The target is ferrous iron transport protein A.

Target sequence: MKEKLIPLNLLPIGGFARVKELVSEGSARRRMLDLGLITDTKVESLRKSPSGDPIAYEIRGTVIALRSEEASKILVEAIEK

Starting antibody Fv, numbered sequentially along each chain: VH: QVQLQESGPGLVKPSETLSLTCTVSGFSISDSSLHWVRQAPGKGLEWLGVIYPNNLALYNTPFTSRLTISVDTSKNQFSLKLSSVTAADTAVYYCARGSSKALDHWGQGTLVTVSS VL: EIVLTQSPDFQSVTPKEKVTITCRASQSVYNNLHWYQQKPDQSPKLLIKHASTLESGIPSRFSGSGSGTDFTLTINSLEAEDAATYYCQQSFTLRRTFGQGTKLEIK

Co-folded model of the target and the binder:
């Protein structure tokens, strides 16, 4: 299977993906790891806020809002359900 | 088939900027992490940096002030610029594709000599 | 920075013998350790990814083992074409690092 990395903020609404690389550093990286964004974690893009940013994602059964800048540092591989 | 090829001047004067281009075929540069690695004559491999599909570039610590990695998706190319070079920057420069965090395809390498 | 220390730096070997090269990481990298072969005047080639997974097209005489801090590359029956320098590389941290290399020569 061909690997294709995309930033999480570019995952279409309703799309599913698995986390492949987390490229943030320092405290931002630690916070993302604490949210469960580790390798192969499944994520669903749920909906945009009324202003279009942040976007709500389902991660390990919890809904988390991430701004585009934050989500862009989470590289994922899109999957089917 | 996946191929990467480095190109650029083989001789650069001290204090100037080393500029290289990696041209790729067989995959889209927007799908993978893209790396630069160098090797001084008779020495080991030194990882320089990476650029990801989100255009985030990360550099090895000694190079953060001098190194720029960028992409040109329309040409399926990515590039390296290293400013303020010295003789210590003389090396063979490789571009490489990341796949599952390993470097699965490498260019042939290009020697860059820093000399007056 | 994670330092990878390979052993030995250099080894002169006889064809058909078993060769073992080690790589020790200054802290755990889990299985994020990869092995490359570089023949004289050539670019590096990926041999083993994630400590033990053989890359497609690599002869089965090559194998990798280990996890955490201690890793081993094994060549079970050395061929003349295996004369090369071997590098380990970790990808656990965002800034990747290479070991210093192990050069194998044929006696």
């Amino acid at each position: 299977m061909k690997e294709k990395l995309i930033p999480l903020n570019l995952l279409p609404i309703g799309g599913f993906a698995r986390v492949k690389e987390l490229v943030s550093e320092g405290s931002a990286r630690r916070r993302m790891l604490d949210l469960g964004l580790i390798t192969d974690t499944k994520v669903e893009s749920l909906r945009k806020s009324p202003s279009g940013d942040p976007i709500a994602y389902e991660i390990r059964g919890t809904v988390i809002a991430l701004r585009s800048e934050e989500a862009s540092k989470i590289l994922v591989e899109a999957i089917e359900k | 088939q996946v191929q990467l090829q480095e190109s650029g001047p083989g001789l650069v004067k001290p204090s100037e900027t080393l500029s290289l281009t990696c041209t790729v075929s067989g995959f889209s540069i927007s799908d993978s992490s893209l790396h630069w690695v160098r090797q001084a004559p008779g020495k080991g491999l030194e990882w320089l940096g990476v650029i990801y599909p989100n255009n985030l570039a990360l550099y090895n610590t000694p190079f953060t002030s001098r190194l720029t990695i960028s992409v040109d998706t329309s040409k399926n190319q990515f590039s390296l610029k290293l400013s303020s070079v010295t003789a210590a920057d003389t090396a063979v420069y490789y571009c490489a594709r990341g796949s599952s965090k390993a470097l699965d395809h490498w260019g042939q390498g290009t020697l860059v000599t820093v000399s007056s | 920075e994670i330092v990878l220390t390979q052993s030995p730096d250099f080894q002169s070997v006889t064809p058909k013998e078993k060769v073992t090269i080690t790589c020790r990481a200054s802290q755990s990298v889990y299985n994020n350790l990869h092995w490359y072969q570089q023949k004289p005047d050539q670019s590096p080639k990926l041999l083993i990814k994630h400590a033990s997974t053989l890359e497609s097209g690599i002869p089965s005489r090559f194998s990798g083992s280990g996890s955490g801090t201690d890793f081993t590359l094994t060549i079970n029956s050395l061929e003349a074409e295996d004369a090369a320098t071997y590098y380990c590389q970790q990808s656990f941290t965002l800034r990747r690092t290479f070991g210093q290399g192990t050069k194998l020569e044929i006696k």

All structures and binding outcomes here are computational predictions, and none has been measured.

## Candidate 1

Is heavy-chain S100K with light-chain R96Y a predicted gain, loss or neutral change for binding?

Result: A loss. In the starting design, our baseline, heavy-chain Ser100 hydrogen-bonds to target Glu3 through both backbone and side chain, while light-chain Arg96 forms a salt bridge with target Glu21. The variant has no reliable pose. Losing serine's hydroxyl or arginine's charge could be responsible.

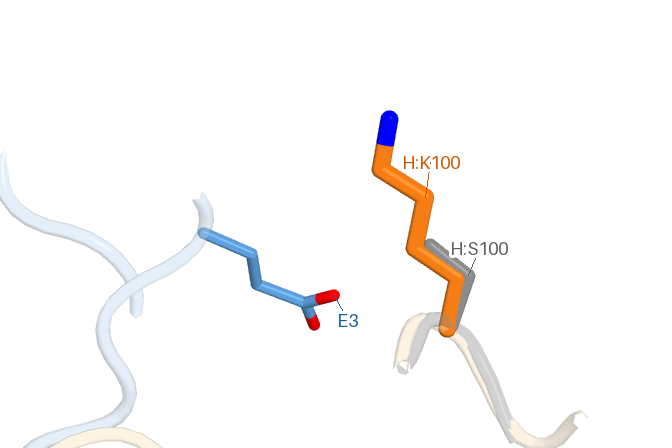
Heavy-chain S100K overlaid on the baseline pose near target Glu3, with the old side chain gray, the new one orange and the target blue. Dashes in these pictures mark polar contacts in a single prediction; the text follows the consensus of the predictions, so the two can differ.

## Candidate 2

Is the heavy-chain K101N variant predicted to be the better binder?

Result: No, predicted worse. Lys101, in CDR-H3, rests against target Glu21. Asparagine is shorter and uncharged, so it may suit that acidic neighbour less well, though its placement is uncertain.

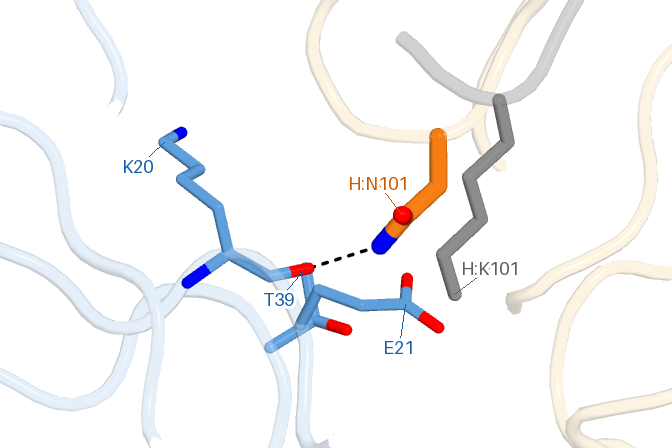
Heavy-chain K101N with target Lys20, Glu21 and Thr39.

## Candidate 3

Are heavy-chain S30A and N54P together expected to enhance affinity, reduce it or leave it alone?

Result: Reduce it. Ser30, in CDR-H1, only grazes target Leu5, whereas Asn54, in CDR-H2, lies against target Pro7 and hydrogen-bonds to the backbone of target Ser72. Proline cannot donate a hydrogen bond and may distort the loop, but the new contacts are unresolved and neither substitution is tested alone.

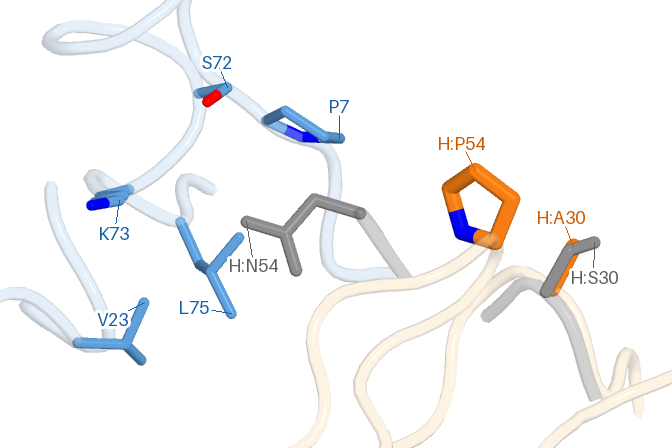
Heavy-chain S30A and N54P overlaid on the baseline pose, with target Pro7, Val23, Ser72, Lys73 and Leu75.

## Candidate 4

With heavy-chain L56I and K101S, is the antibody modelled to bind more tightly or more loosely?

Result: More loosely. In the baseline, Leu56 of CDR-H2 meets target Val23, and heavy-chain Lys101 meets target Glu21. Isoleucine branches closer to the backbone, and serine gives up reach and charge. Either could matter, and no dependable pose emerges.

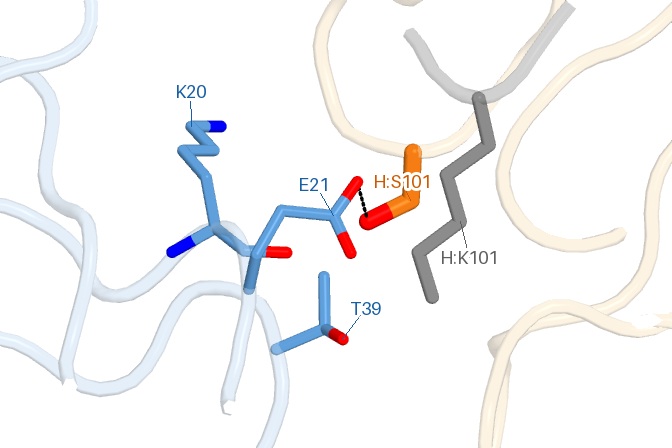
Heavy-chain K101S with target Lys20, Glu21 and Thr39.

## Candidate 5

Is predicted binding better, worse or the same with heavy-chain G98L?

Result: Worse. Gly98 has no consistent target contact and the leucine cannot be placed reliably, so contacts do not explain this. CDR-H3 may need glycine's small size or backbone freedom.

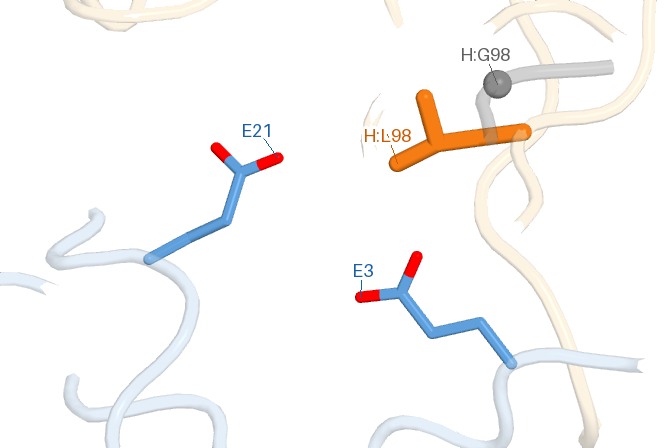
Heavy-chain G98L with target Glu3 and Glu21.

## Candidate 6

Do heavy-chain P53I and K101N bring a computed gain in affinity?

Result: No, they reduce it. Pro53, in CDR-H2, sits against target Leu5 and may help shape its loop, while heavy-chain Lys101 contacts target Glu21. The variant's contacts are uncertain. Since K101N already loses alone, the isoleucine's share is unknown.

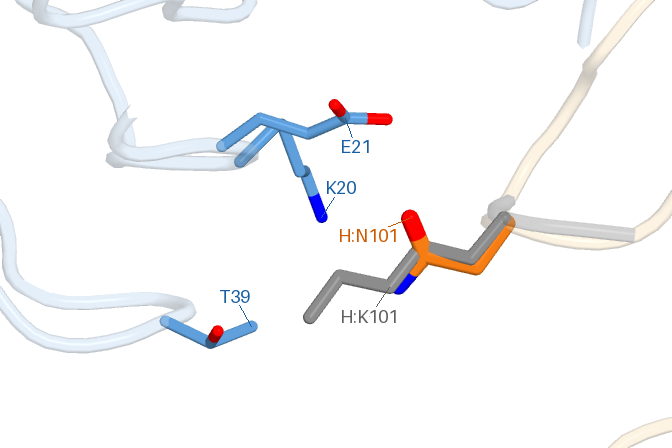
Heavy-chain K101N overlaid on the baseline pose, with target Lys20, Glu21 and Thr39.

## Candidate 7

Is the heavy-chain K101R variant predicted to bind better than the baseline?

Result: No, predicted worse. Arginine keeps the positive charge that lysine holds beside target Glu21, yet yields no trustworthy pose. Charge alone seems insufficient, and lysine's slimmer tip may fit better.

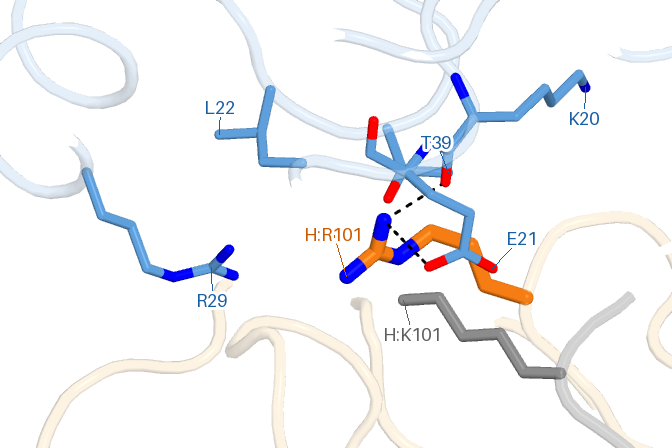
Heavy-chain K101R with target Lys20, Glu21, Leu22, Arg29 and Thr39.

## Candidate 8

Is heavy-chain S100T with light-chain R96K affinity-enhancing, affinity-reducing or affinity-neutral in the predictions?

Result: Affinity-reducing. Threonine retains a hydroxyl for target Glu3, and lysine a charge for target Glu21, but neither is placed with confidence. One or both of the original polar contacts may depend on exact geometry.

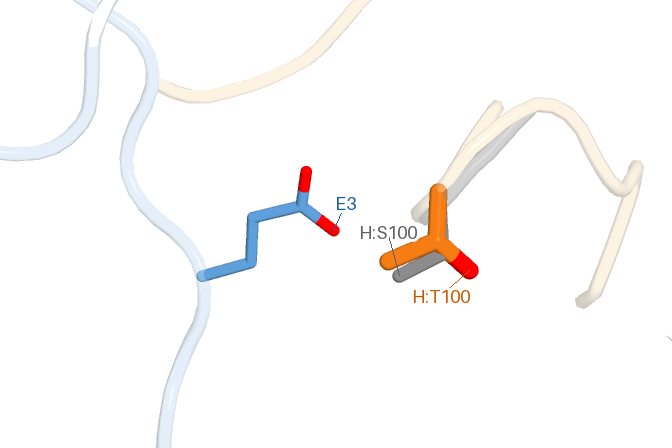
Heavy-chain S100T overlaid on the baseline pose beside target Glu3.

## Candidate 9

Do heavy-chain L56F and light-chain L94G tighten or loosen modelled binding?

Result: They loosen it. Both leucines contact target Val23, and Leu94, in CDR-L3, also meets target Glu25 and Arg29. One substitution adds an aromatic ring while the other removes a side chain. The resulting pose is unclear, and their effects cannot be separated.

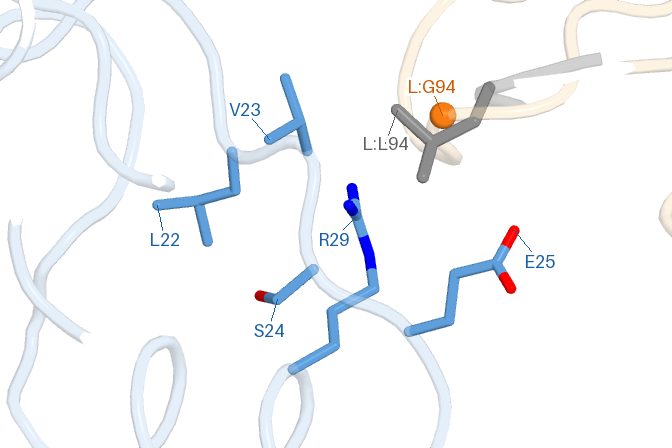
Light-chain L94G with target residues including Val23, Glu25 and Arg29.

## Candidate 10

Is the light-chain L94F variant expected to bind better, worse or the same?

Result: Worse. Phenylalanine's rigid ring may be too bulky for the spot leucine occupies against target Val23, Glu25 and Arg29, although there is no reliable pose to confirm crowding.

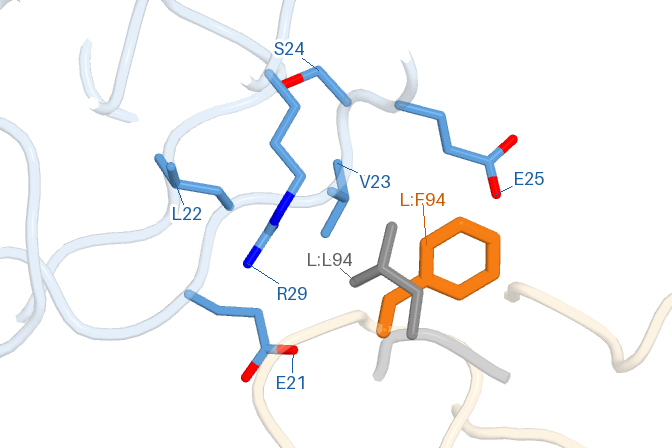
Light-chain L94F with target residues including Val23, Glu25 and Arg29.

## Candidate 11

Is heavy-chain A57T a predicted gain-of-affinity substitution?

Result: Yes, predicted affinity improves. Neither alanine nor threonine keeps a target contact at this CDR-H2 position, so the contacts offer no explanation. Threonine's branched side chain might steady the loop. A57T joins the baseline.

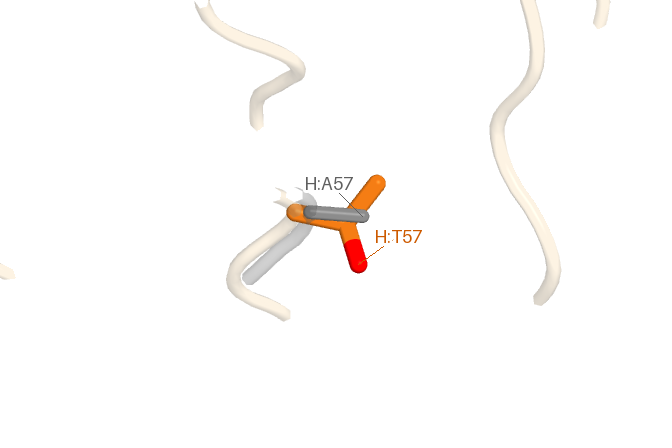
Heavy-chain A57T, with no target residue close enough to draw.

## Candidate 12

Is the heavy-chain N54E variant predicted to be the better binder?

Result: No, predicted far worse. In the updated baseline, heavy-chain Asn54 still rests against target Pro7. Glutamate adds length and negative charge that may be hard to accommodate in this setting, and its position is unresolved.

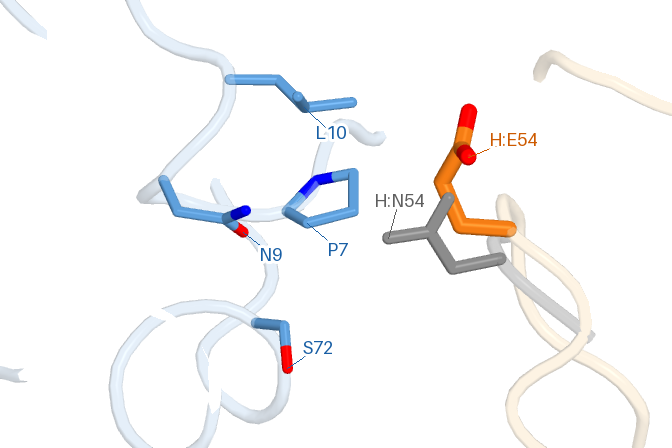
Heavy-chain N54E with target Pro7, Asn9, Leu10 and Ser72.

## Candidate 13

Does heavy-chain N54E with light-chain L94G enhance, reduce or preserve computed affinity?

Result: It enhances it. Heavy-chain Glu54 keeps the contact with target Pro7 and extends to Leu10. Light-chain Gly94 gives up leucine's contacts with target Val23 and Glu25 and only brushes Arg29, while heavy-chain Leu58 gains a contact with target Val23.

N54E alone fares far worse on this same baseline, so its effect depends on L94G. Removing the leucine may let the antibody settle in a way that accommodates glutamate. Glycine need not help on its own, since it also appears in the losing candidate 9. Both substitutions are carried forward.

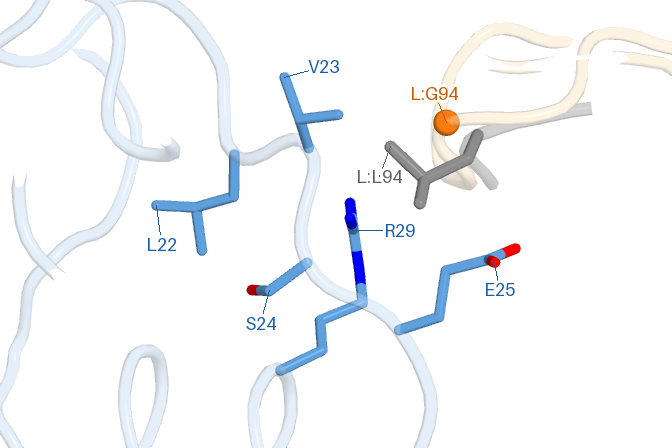
Light-chain L94G with target residues including Val23, Glu25 and Arg29.

## Candidate 14

With heavy-chain D31T and S33A, is binding predicted to be tighter or looser?

Result: Tighter. In CDR-H1, Thr31 lies against target Lys4 and makes a backbone-to-backbone hydrogen bond with target Leu5, just as aspartate does. Heavy-chain Ala33, like serine, only skims target Leu5 and Glu21. These unchanged contacts do not explain the gain. Less polar side chains may be easier to bury, but neither substitution can take sole credit. Both enter the baseline.

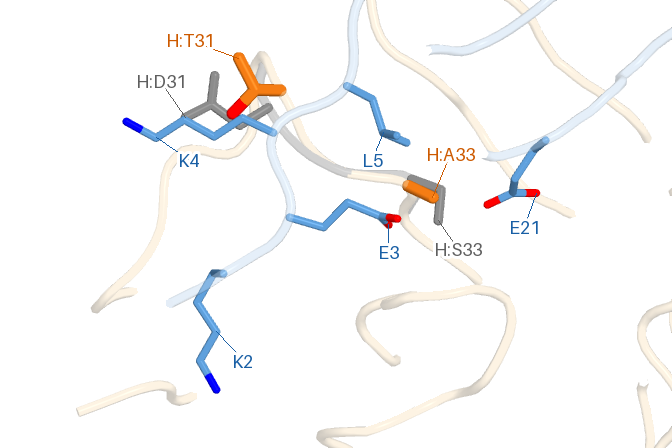
Heavy-chain D31T and S33A with target residues including Lys4, Leu5 and Glu21.

## Candidate 15

Is expected binding better, worse or the same with heavy-chain S100W and light-chain R95L?

Result: Far worse. Heavy-chain Trp100 keeps the backbone hydrogen bond to target Glu3 and adds contact with target Lys20. Light-chain Leu95 hardly reaches target Glu25, with which arginine forms a salt bridge. Losing that bridge is a plausible cause, though tryptophan's bulk may also contribute. The baseline stands.

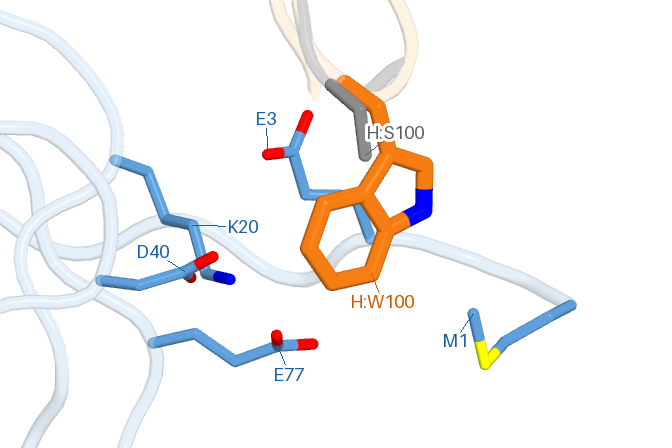
Heavy-chain S100W with target Met1, Glu3, Lys20, Asp40 and Glu77.

## What this target wants

The best design is candidate 14, carrying heavy-chain D31T, S33A, N54E and A57T with light-chain L94G. It is predicted to bind far better than the start, with moderate confidence in the modelled interface.

Final sequence: VH: QVQLQESGPGLVKPSETLSLTCTVSGFSISTSALHWVRQAPGKGLEWLGVIYPENLTLYNTPFTSRLTISVDTSKNQFSLKLSSVTAADTAVYYCARGSSKALDHWGQGTLVTVSS VL: EIVLTQSPDFQSVTPKEKVTITCRASQSVYNNLHWYQQKPDQSPKLLIKHASTLESGIPSRFSGSGSGTDFTLTINSLEAEDAATYYCQQSFTGRRTFGQGTKLEIK

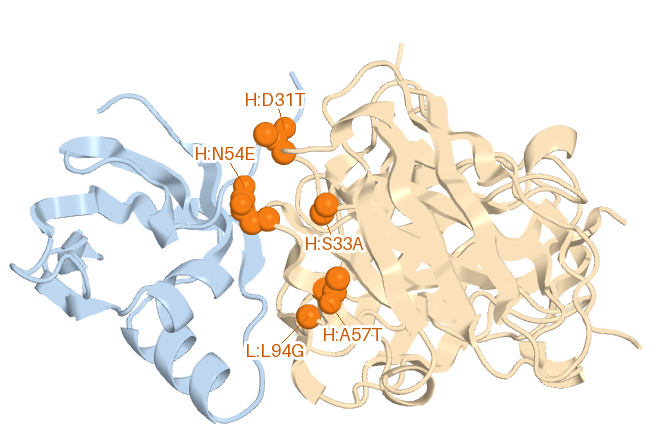
The final complex, with the target pale blue, the binder pale orange and side chains that differ from the start as orange spheres.

The predictions favor positive side chains facing the target's glutamates. Light-chain Arg95 and Arg96 form salt bridges with target Glu25 and Glu21, respectively. Heavy-chain Lys101 lies against target Glu21 and hydrogen-bonds to target Thr39, and it outperforms both asparagine and arginine.

Heavy-chain CDR-H2 supplies much of the packing. Its Tyr52, never varied here, contacts target Val23 and Leu75 and hydrogen-bonds to Glu21. Its nonpolar Pro53 meets target Leu5, its Leu56 meets target Val23 and Lys73, and its Leu58 now meets target Glu25. In the neighbouring loops, the compact heavy-chain Thr31 and Ser100 use their backbones to hydrogen-bond with target Leu5 and Glu3.

The predictions also favor heavy-chain Thr57, the heavy-chain Thr31 and Ala33 pair, and heavy-chain Glu54 when accompanied by light-chain Gly94. They disfavor that glutamate alone, extra bulk at heavy-chain 98 or light-chain 94, and every tested pair that replaces heavy-chain Ser100 along with one of the salt-bridging arginines.